Mutating a nanobody against SdhE

The starting design is a 119-residue nanobody set against the FAD assembly factor SdhE. Both chains are numbered straight through from their first residue, with no antibody numbering scheme.

Target: MTDISLLRRKLMYRSWHRGCKETDILLGYFALKHLDKFSLNELIEYERIVDLDDYELYYYMTRKVDFPSNVSSKIMNLIIYFIEANPLCV

Starting nanobody: QVKLQESGGGLVQPGGSLRLSCASSVPISSFIAMGWYRQAPGKQRELVAGIKDDGRTAYADSVKGRFTISRDDAKNTVFLQMNSLTTEDTAVYYCNALLLEDYELDQYWGQGTQVTVSS

Every structure and binding effect here comes from computation, and none was measured.

The nanobody lies across a mostly helical surface. In CDR1, I32 and A33 meet the target's W16, while M34 and the framework's L47 reach its Y29. From CDR2, K52, R56 and A58 cover the target's W16, K21, D24 and I25. CDR3 runs from the target's R9 past M12, Y13 and H17 and also reaches its L32. Each mutant is built on the running best, initially this design, and compared with it.

The first mutant is K52A, in CDR2, and in the prediction it seems to bind far less strongly than the starting design. The lysine hydrogen-bonds to the backbone of the target's W16 and rests against W16, D24 and I25. With alanine, the nanobody cannot be placed reliably. A lone methyl group presumably cannot replace the lysine's long carbon chain and charged tip.

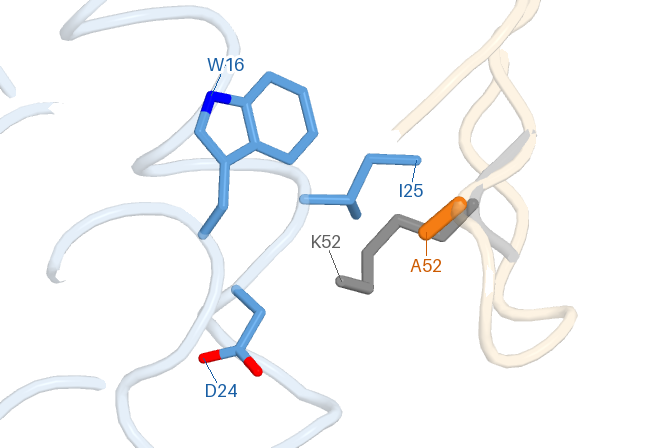
K52A beside the target's W16, D24 and I25, with the old side chain gray, the new one orange and target residues blue, as in all the close-ups. Only one of the repeated predictions is pictured each time, with dashes for its possible hydrogen bonds; the discussion ignores those that don't recur across predictions.

Next is A33P/R56L/N96L, one replacement in each CDR. As far as predicted binding goes, it is beneficial. Proline keeps the alanine's contact with the target's W16. Where R56 met only the target's K21, leucine also reaches I25 and V90, and L96 finds the target's L32 where asparagine had no steady partner. The pose shifts, and the nanobody's D53 gains a hydrogen bond to the target's H17. Adding hydrophobic contact while removing a positive charge beside a lysine plausibly helps, though no single replacement can take the credit. This becomes the running best.

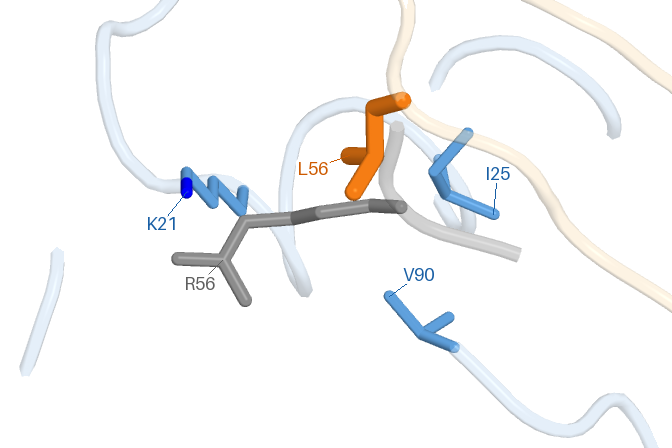
R56L with the target's K21, I25 and V90.

L96N/L98V/Q107E, all in CDR3, gets a computed verdict of detrimental. Restoring asparagine gives up position 96's contact with the target's L32. The shorter V98 keeps L32 but loses M12. Q107 lay against L32 and hydrogen-bonded to its backbone, whereas glutamate, which has no amide to donate that bond, only grazes it. A looser hold around this target leucine is the likely cost.

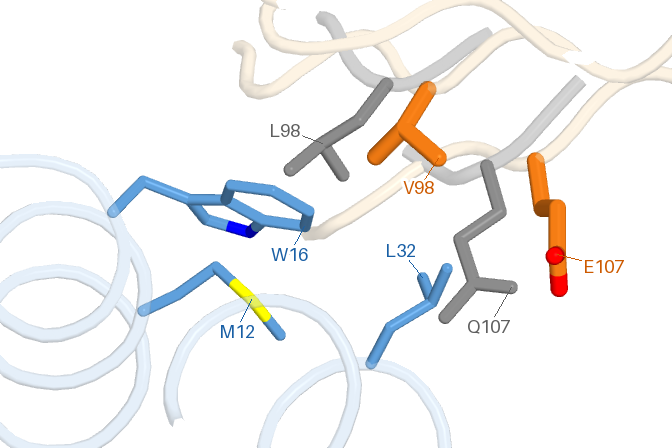
L98V and Q107E near the target's M12, W16 and L32.

D53A/L56I/Y103L appears in the model to impair binding severely. Before the change, D53 bonds to the target's H17, L56 covers K21, I25 and V90, and Y103 in CDR3 touches L6. The mutant has no trustworthy placement, so there are no new contacts to compare. Alanine cannot make the aspartate's bond, but any of these replacements could be responsible.

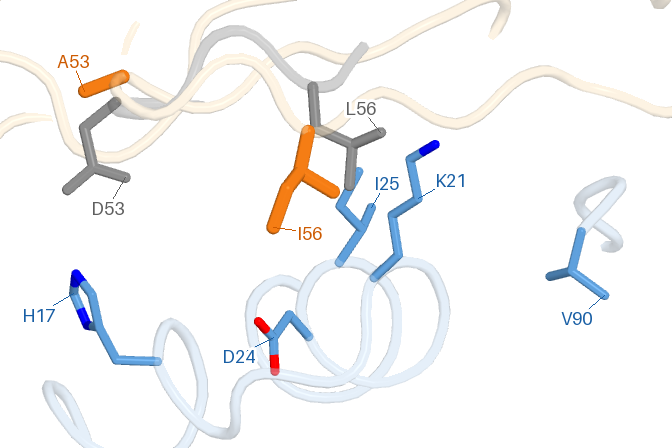
L56I and D53A with the target's H17, K21, D24, I25 and V90.

One would expect L96M/L100I/Q107R to bind more weakly than the running best. I100 meets the target's M12 and Y13 just as leucine did. R107 keeps the glutamine's contacts with the target's L32 and adds a salt bridge to D36, but M96 only brushes L32. The weaker fit at 96 may matter, and the new salt bridge does not carry the combination.

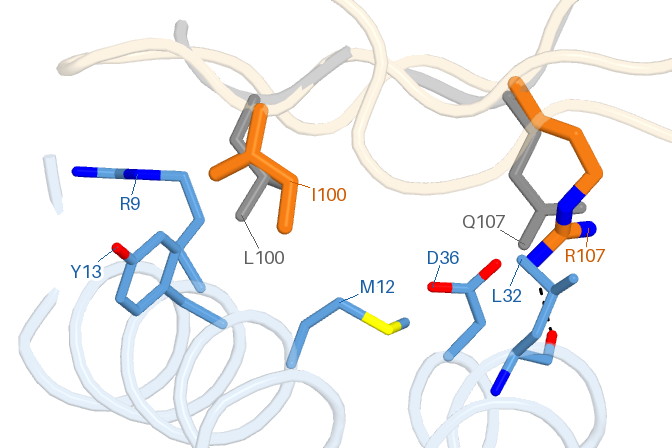
L100I and Q107R among the target's R9, M12, Y13, L32 and D36.

L56N/L100M also seems, by prediction, to bind less strongly. Asparagine stays beside the target's K21 and hydrogen-bonds to its backbone, but abandons I25 and V90. Methionine preserves the contacts with M12 and Y13. Elsewhere, D53 loses the target's H17 and L96 loses its L32. A new hydrogen bond may be poor payment for the hydrophobic contact given up.

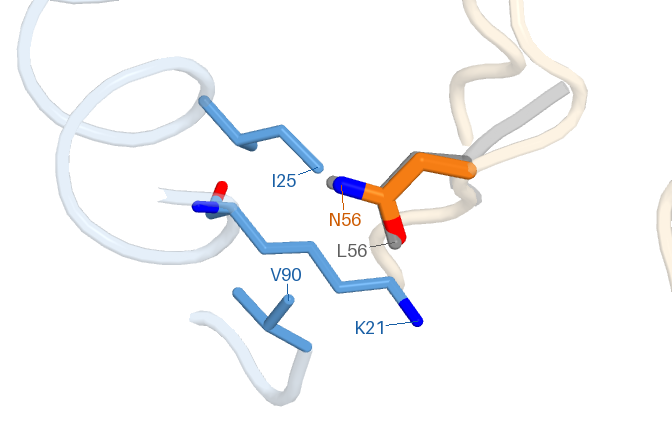
L56N beside the target's K21, I25 and V90.

For modelled binding, D53G/L100P/E104D is strongly detrimental. It replaces the residue bonded to the target's H17, the leucine against M12 and Y13, and a CDR3 glutamate that skims R9. No dependable complex emerges. Glycine loosens a backbone and proline constrains one, so altered loop shapes are a possible cause.

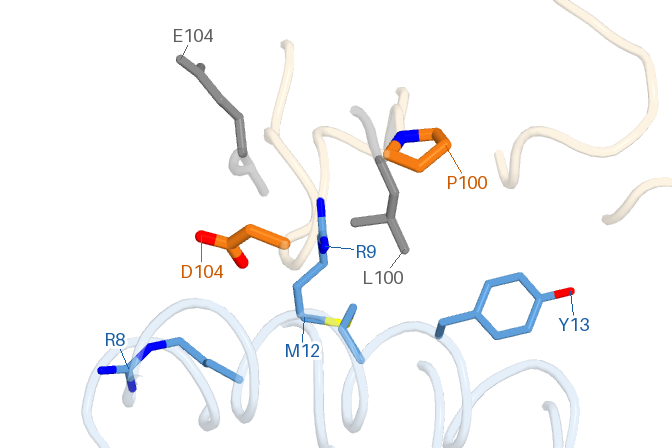
L100P and E104D, laid onto the earlier design's pose, near the target's R8, R9, M12 and Y13.

The computed verdict on I32L/G50E/Y103L is heavily detrimental too. In the running best, I32 sits against the target's W16 and H17, G50 in CDR2 lies just within reach of Y29, and Y103 touches L6. The mutant's position is too uncertain to read contacts from. Glutamate might crowd a spot where glycine fits, though Y103L has now appeared in both this mutant and an earlier one that fared as badly.

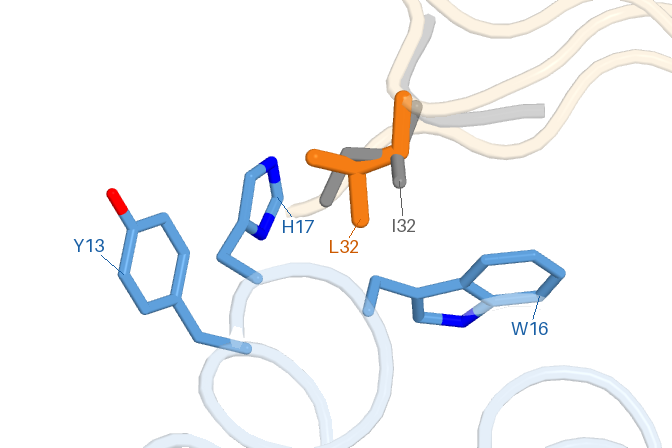
I32L with the target's Y13, W16 and H17.

L56K/E104Y appears to impair predicted binding greatly. Lysine retains only the target's K21, losing I25 and V90, while tyrosine makes fuller contact with R9 than glutamate did. The nanobody's K52 gains a salt bridge to the target's D24, and L100 loses M12. Position 56 again holds a positive charge next to a target lysine, which may account for part of the drop.

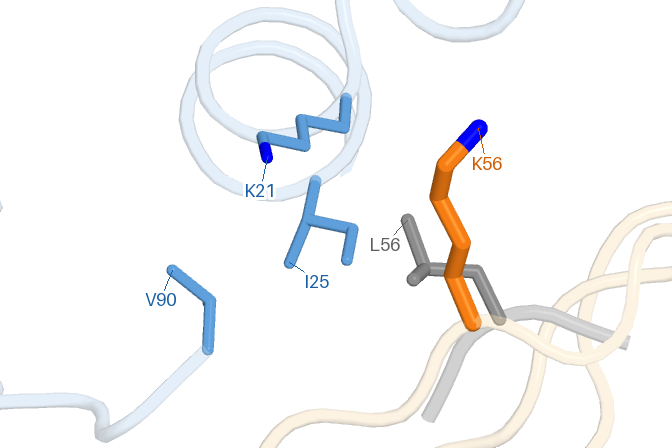
L56K against the target's K21, I25 and V90.

One would expect L100E/E104V to bind about as tightly as the running best. Glutamate at 100 keeps the target's Y13 but loses M12, and valine at 104 settles against R9 and K10. K52 picks up the salt bridge to the target's D24, while D53 and Q107 lose their hydrogen bonds. The changes may cancel, and they suggest that position 100 need not be hydrophobic. The running best stays.

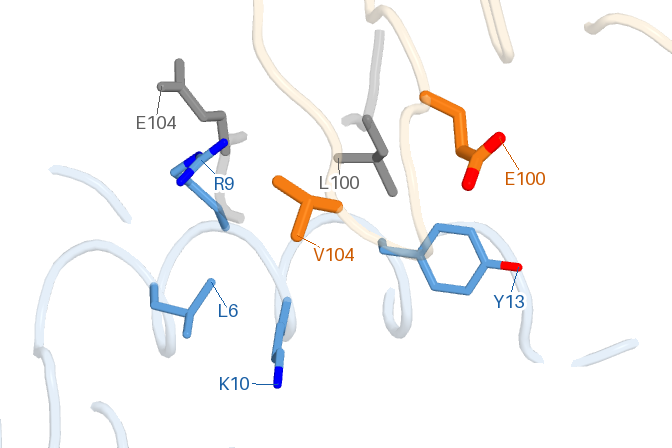
L100E and E104V, with the old binder laid onto the new pose, near the target's L6, R9, K10 and Y13.

L96W/E101Y, both in CDR3, seems in the model to bind far less strongly. Tryptophan adds the target's Y29 to the leucine's contact with L32. E101 had a backbone hydrogen bond to the target's R9, whereas tyrosine has no steady partner. L98 trades the target's M12 for W16, and Q107 loses its bond to L32. The bulky ring may be displacing its neighbours, but its effect cannot be separated from that of E101Y.

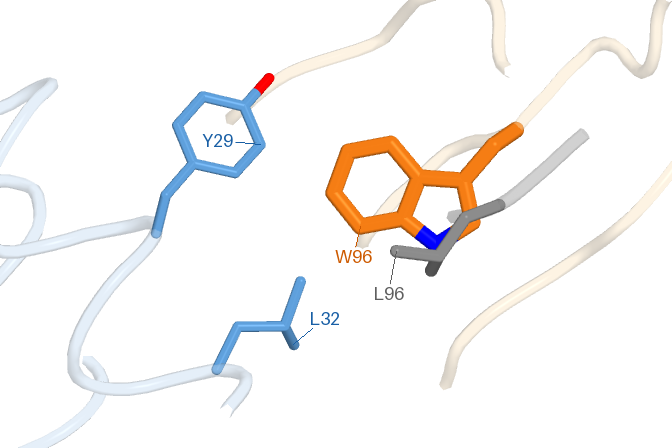
L96W beside the target's Y29 and L32.

As far as computed binding goes, I32Q/L56T/E101L is very detrimental. It puts polar side chains where hydrophobic ones met the target's W16 and H17 (position 32) and K21, I25 and V90 (position 56), and replaces the residue whose backbone bonded to R9. The model finds no convincing way to seat this mutant. Lost hydrophobic contact is a reasonable guess at why.

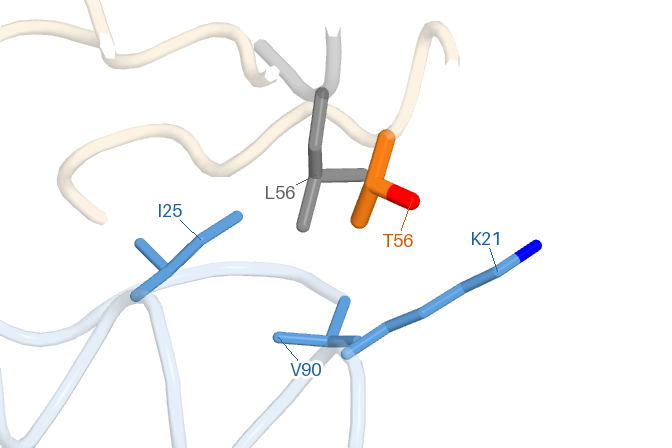
L56T with the target's K21, I25 and V90.

T57I, a single replacement in CDR2, earns a predicted verdict of beneficial. Threonine and isoleucine both only graze the target's C89 and V90, and the gain elsewhere is between the nanobody's L105 and the target's D36. These contacts do not really explain the result. Isoleucine does favor an extended backbone, which might steady this stretch. T57I joins the running best.

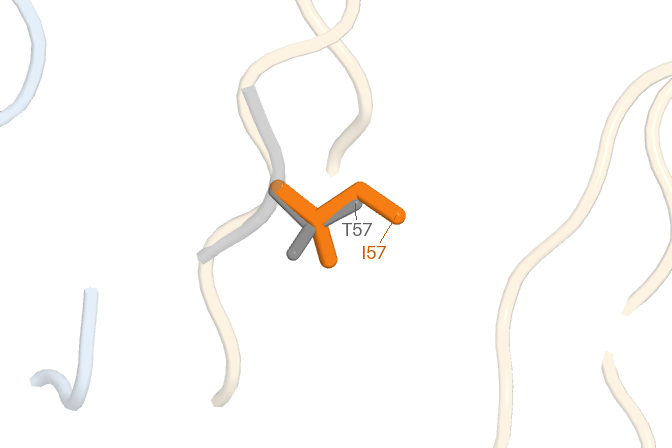
T57I, with no target residue close enough to be drawn.

A58I/L100Q appears to improve modelled binding. Alanine touched only the target's I25, while isoleucine also reaches Y29 and N86. Glutamine gives up the target's M12 and a backbone bond to R9, keeps Y13 and hydrogen-bonds to H17. The pose shifts: M34 regains a backbone bond to the target's Y29, and K52 meets D24 but loses its bond to W16. Filling the space at 58 and giving the histidine a polar partner could both contribute. The pair is carried forward.

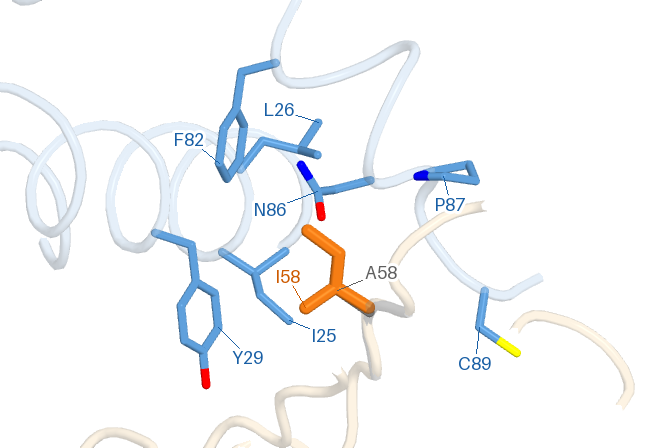
A58I, with the old binder laid onto the new pose, among the target's I25, L26, Y29, F82, N86, P87 and C89.

One would expect K52I to bind more weakly than this new running best. Lysine spans the target's W16, D24 and I25, whereas isoleucine meets K21 and I25. The nanobody's I32 also slips off the target's W16, and L47 off N86. Since the lysine's hydrogen bond is already gone in this pose, its reach and its charge near D24 are probably what count, which fits the alanine result as well.

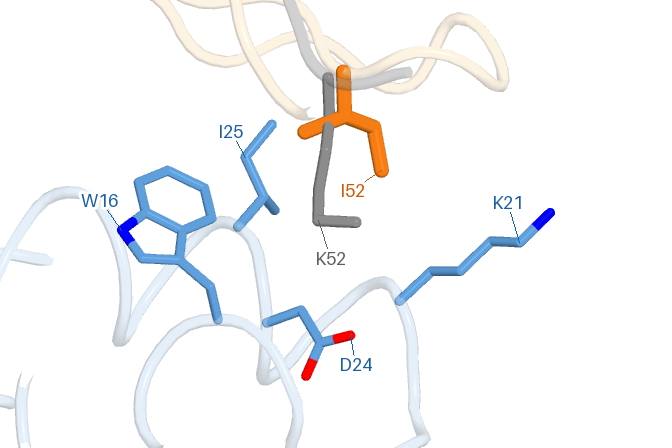
K52I with the target's W16, K21, D24 and I25.

K52I/L105I likewise seems to bind less strongly in the prediction. Position 52 again swaps the target's W16 and D24 for K21, while isoleucine at 105 in CDR3 keeps the leucine's contacts with M12, Y13 and W16. K52I is the likelier culprit, and L105I does not make up for it.

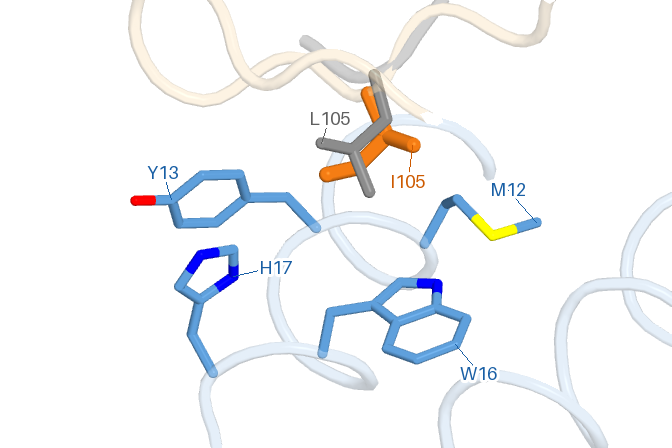
L105I against the target's M12, Y13, W16 and H17.

The best design overall carries A33P/R56L/T57I/A58I/N96L/L100Q. It is predicted to bind far better than the start, with a confidently modelled interface.

Final nanobody: QVKLQESGGGLVQPGGSLRLSCASSVPISSFIPMGWYRQAPGKQRELVAGIKDDGLIIYADSVKGRFTISRDDAKNTVFLQMNSLTTEDTAVYYCLALLQEDYELDQYWGQGTQVTVSS

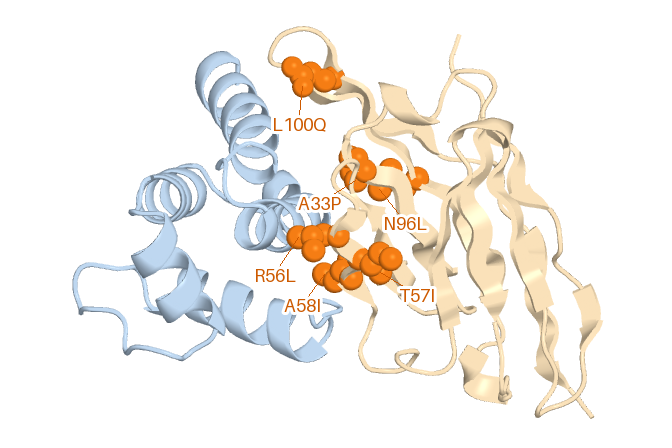
The final complex, with the target pale blue, the nanobody pale orange and the side chains that differ from the start as orange spheres.

The predictions favor a binder that surrounds the target's W16, I25 and Y29 with well-fitted, mostly hydrophobic side chains. The nanobody's I32, P33, L98 and L105 gather around W16, and L56 and I58 cover I25, with I58 and the framework's Y37 and L47 meeting Y29. Lysine at 52 has the clearest support, since both replacements tested alone score worse. Isoleucine is favored at 57, in a stretch where I57, Y59 and D61 make backbone hydrogen bonds with the target's C89, P87 and A85. At the edge, polar residues suit: Q100 bonds to the target's H17 and E104 pairs with its R9, while Q107 joins L98 against the target's L32.

The predictions argue against shortening K52. More tentatively, because these replacements came in groups, they disfavor polar or positive residues at 56, moving away from leucine at 96, and disturbing I32 or D53. An extra salt bridge or hydrogen bond is no guarantee of better predicted binding when hydrophobic contact is lost along the way.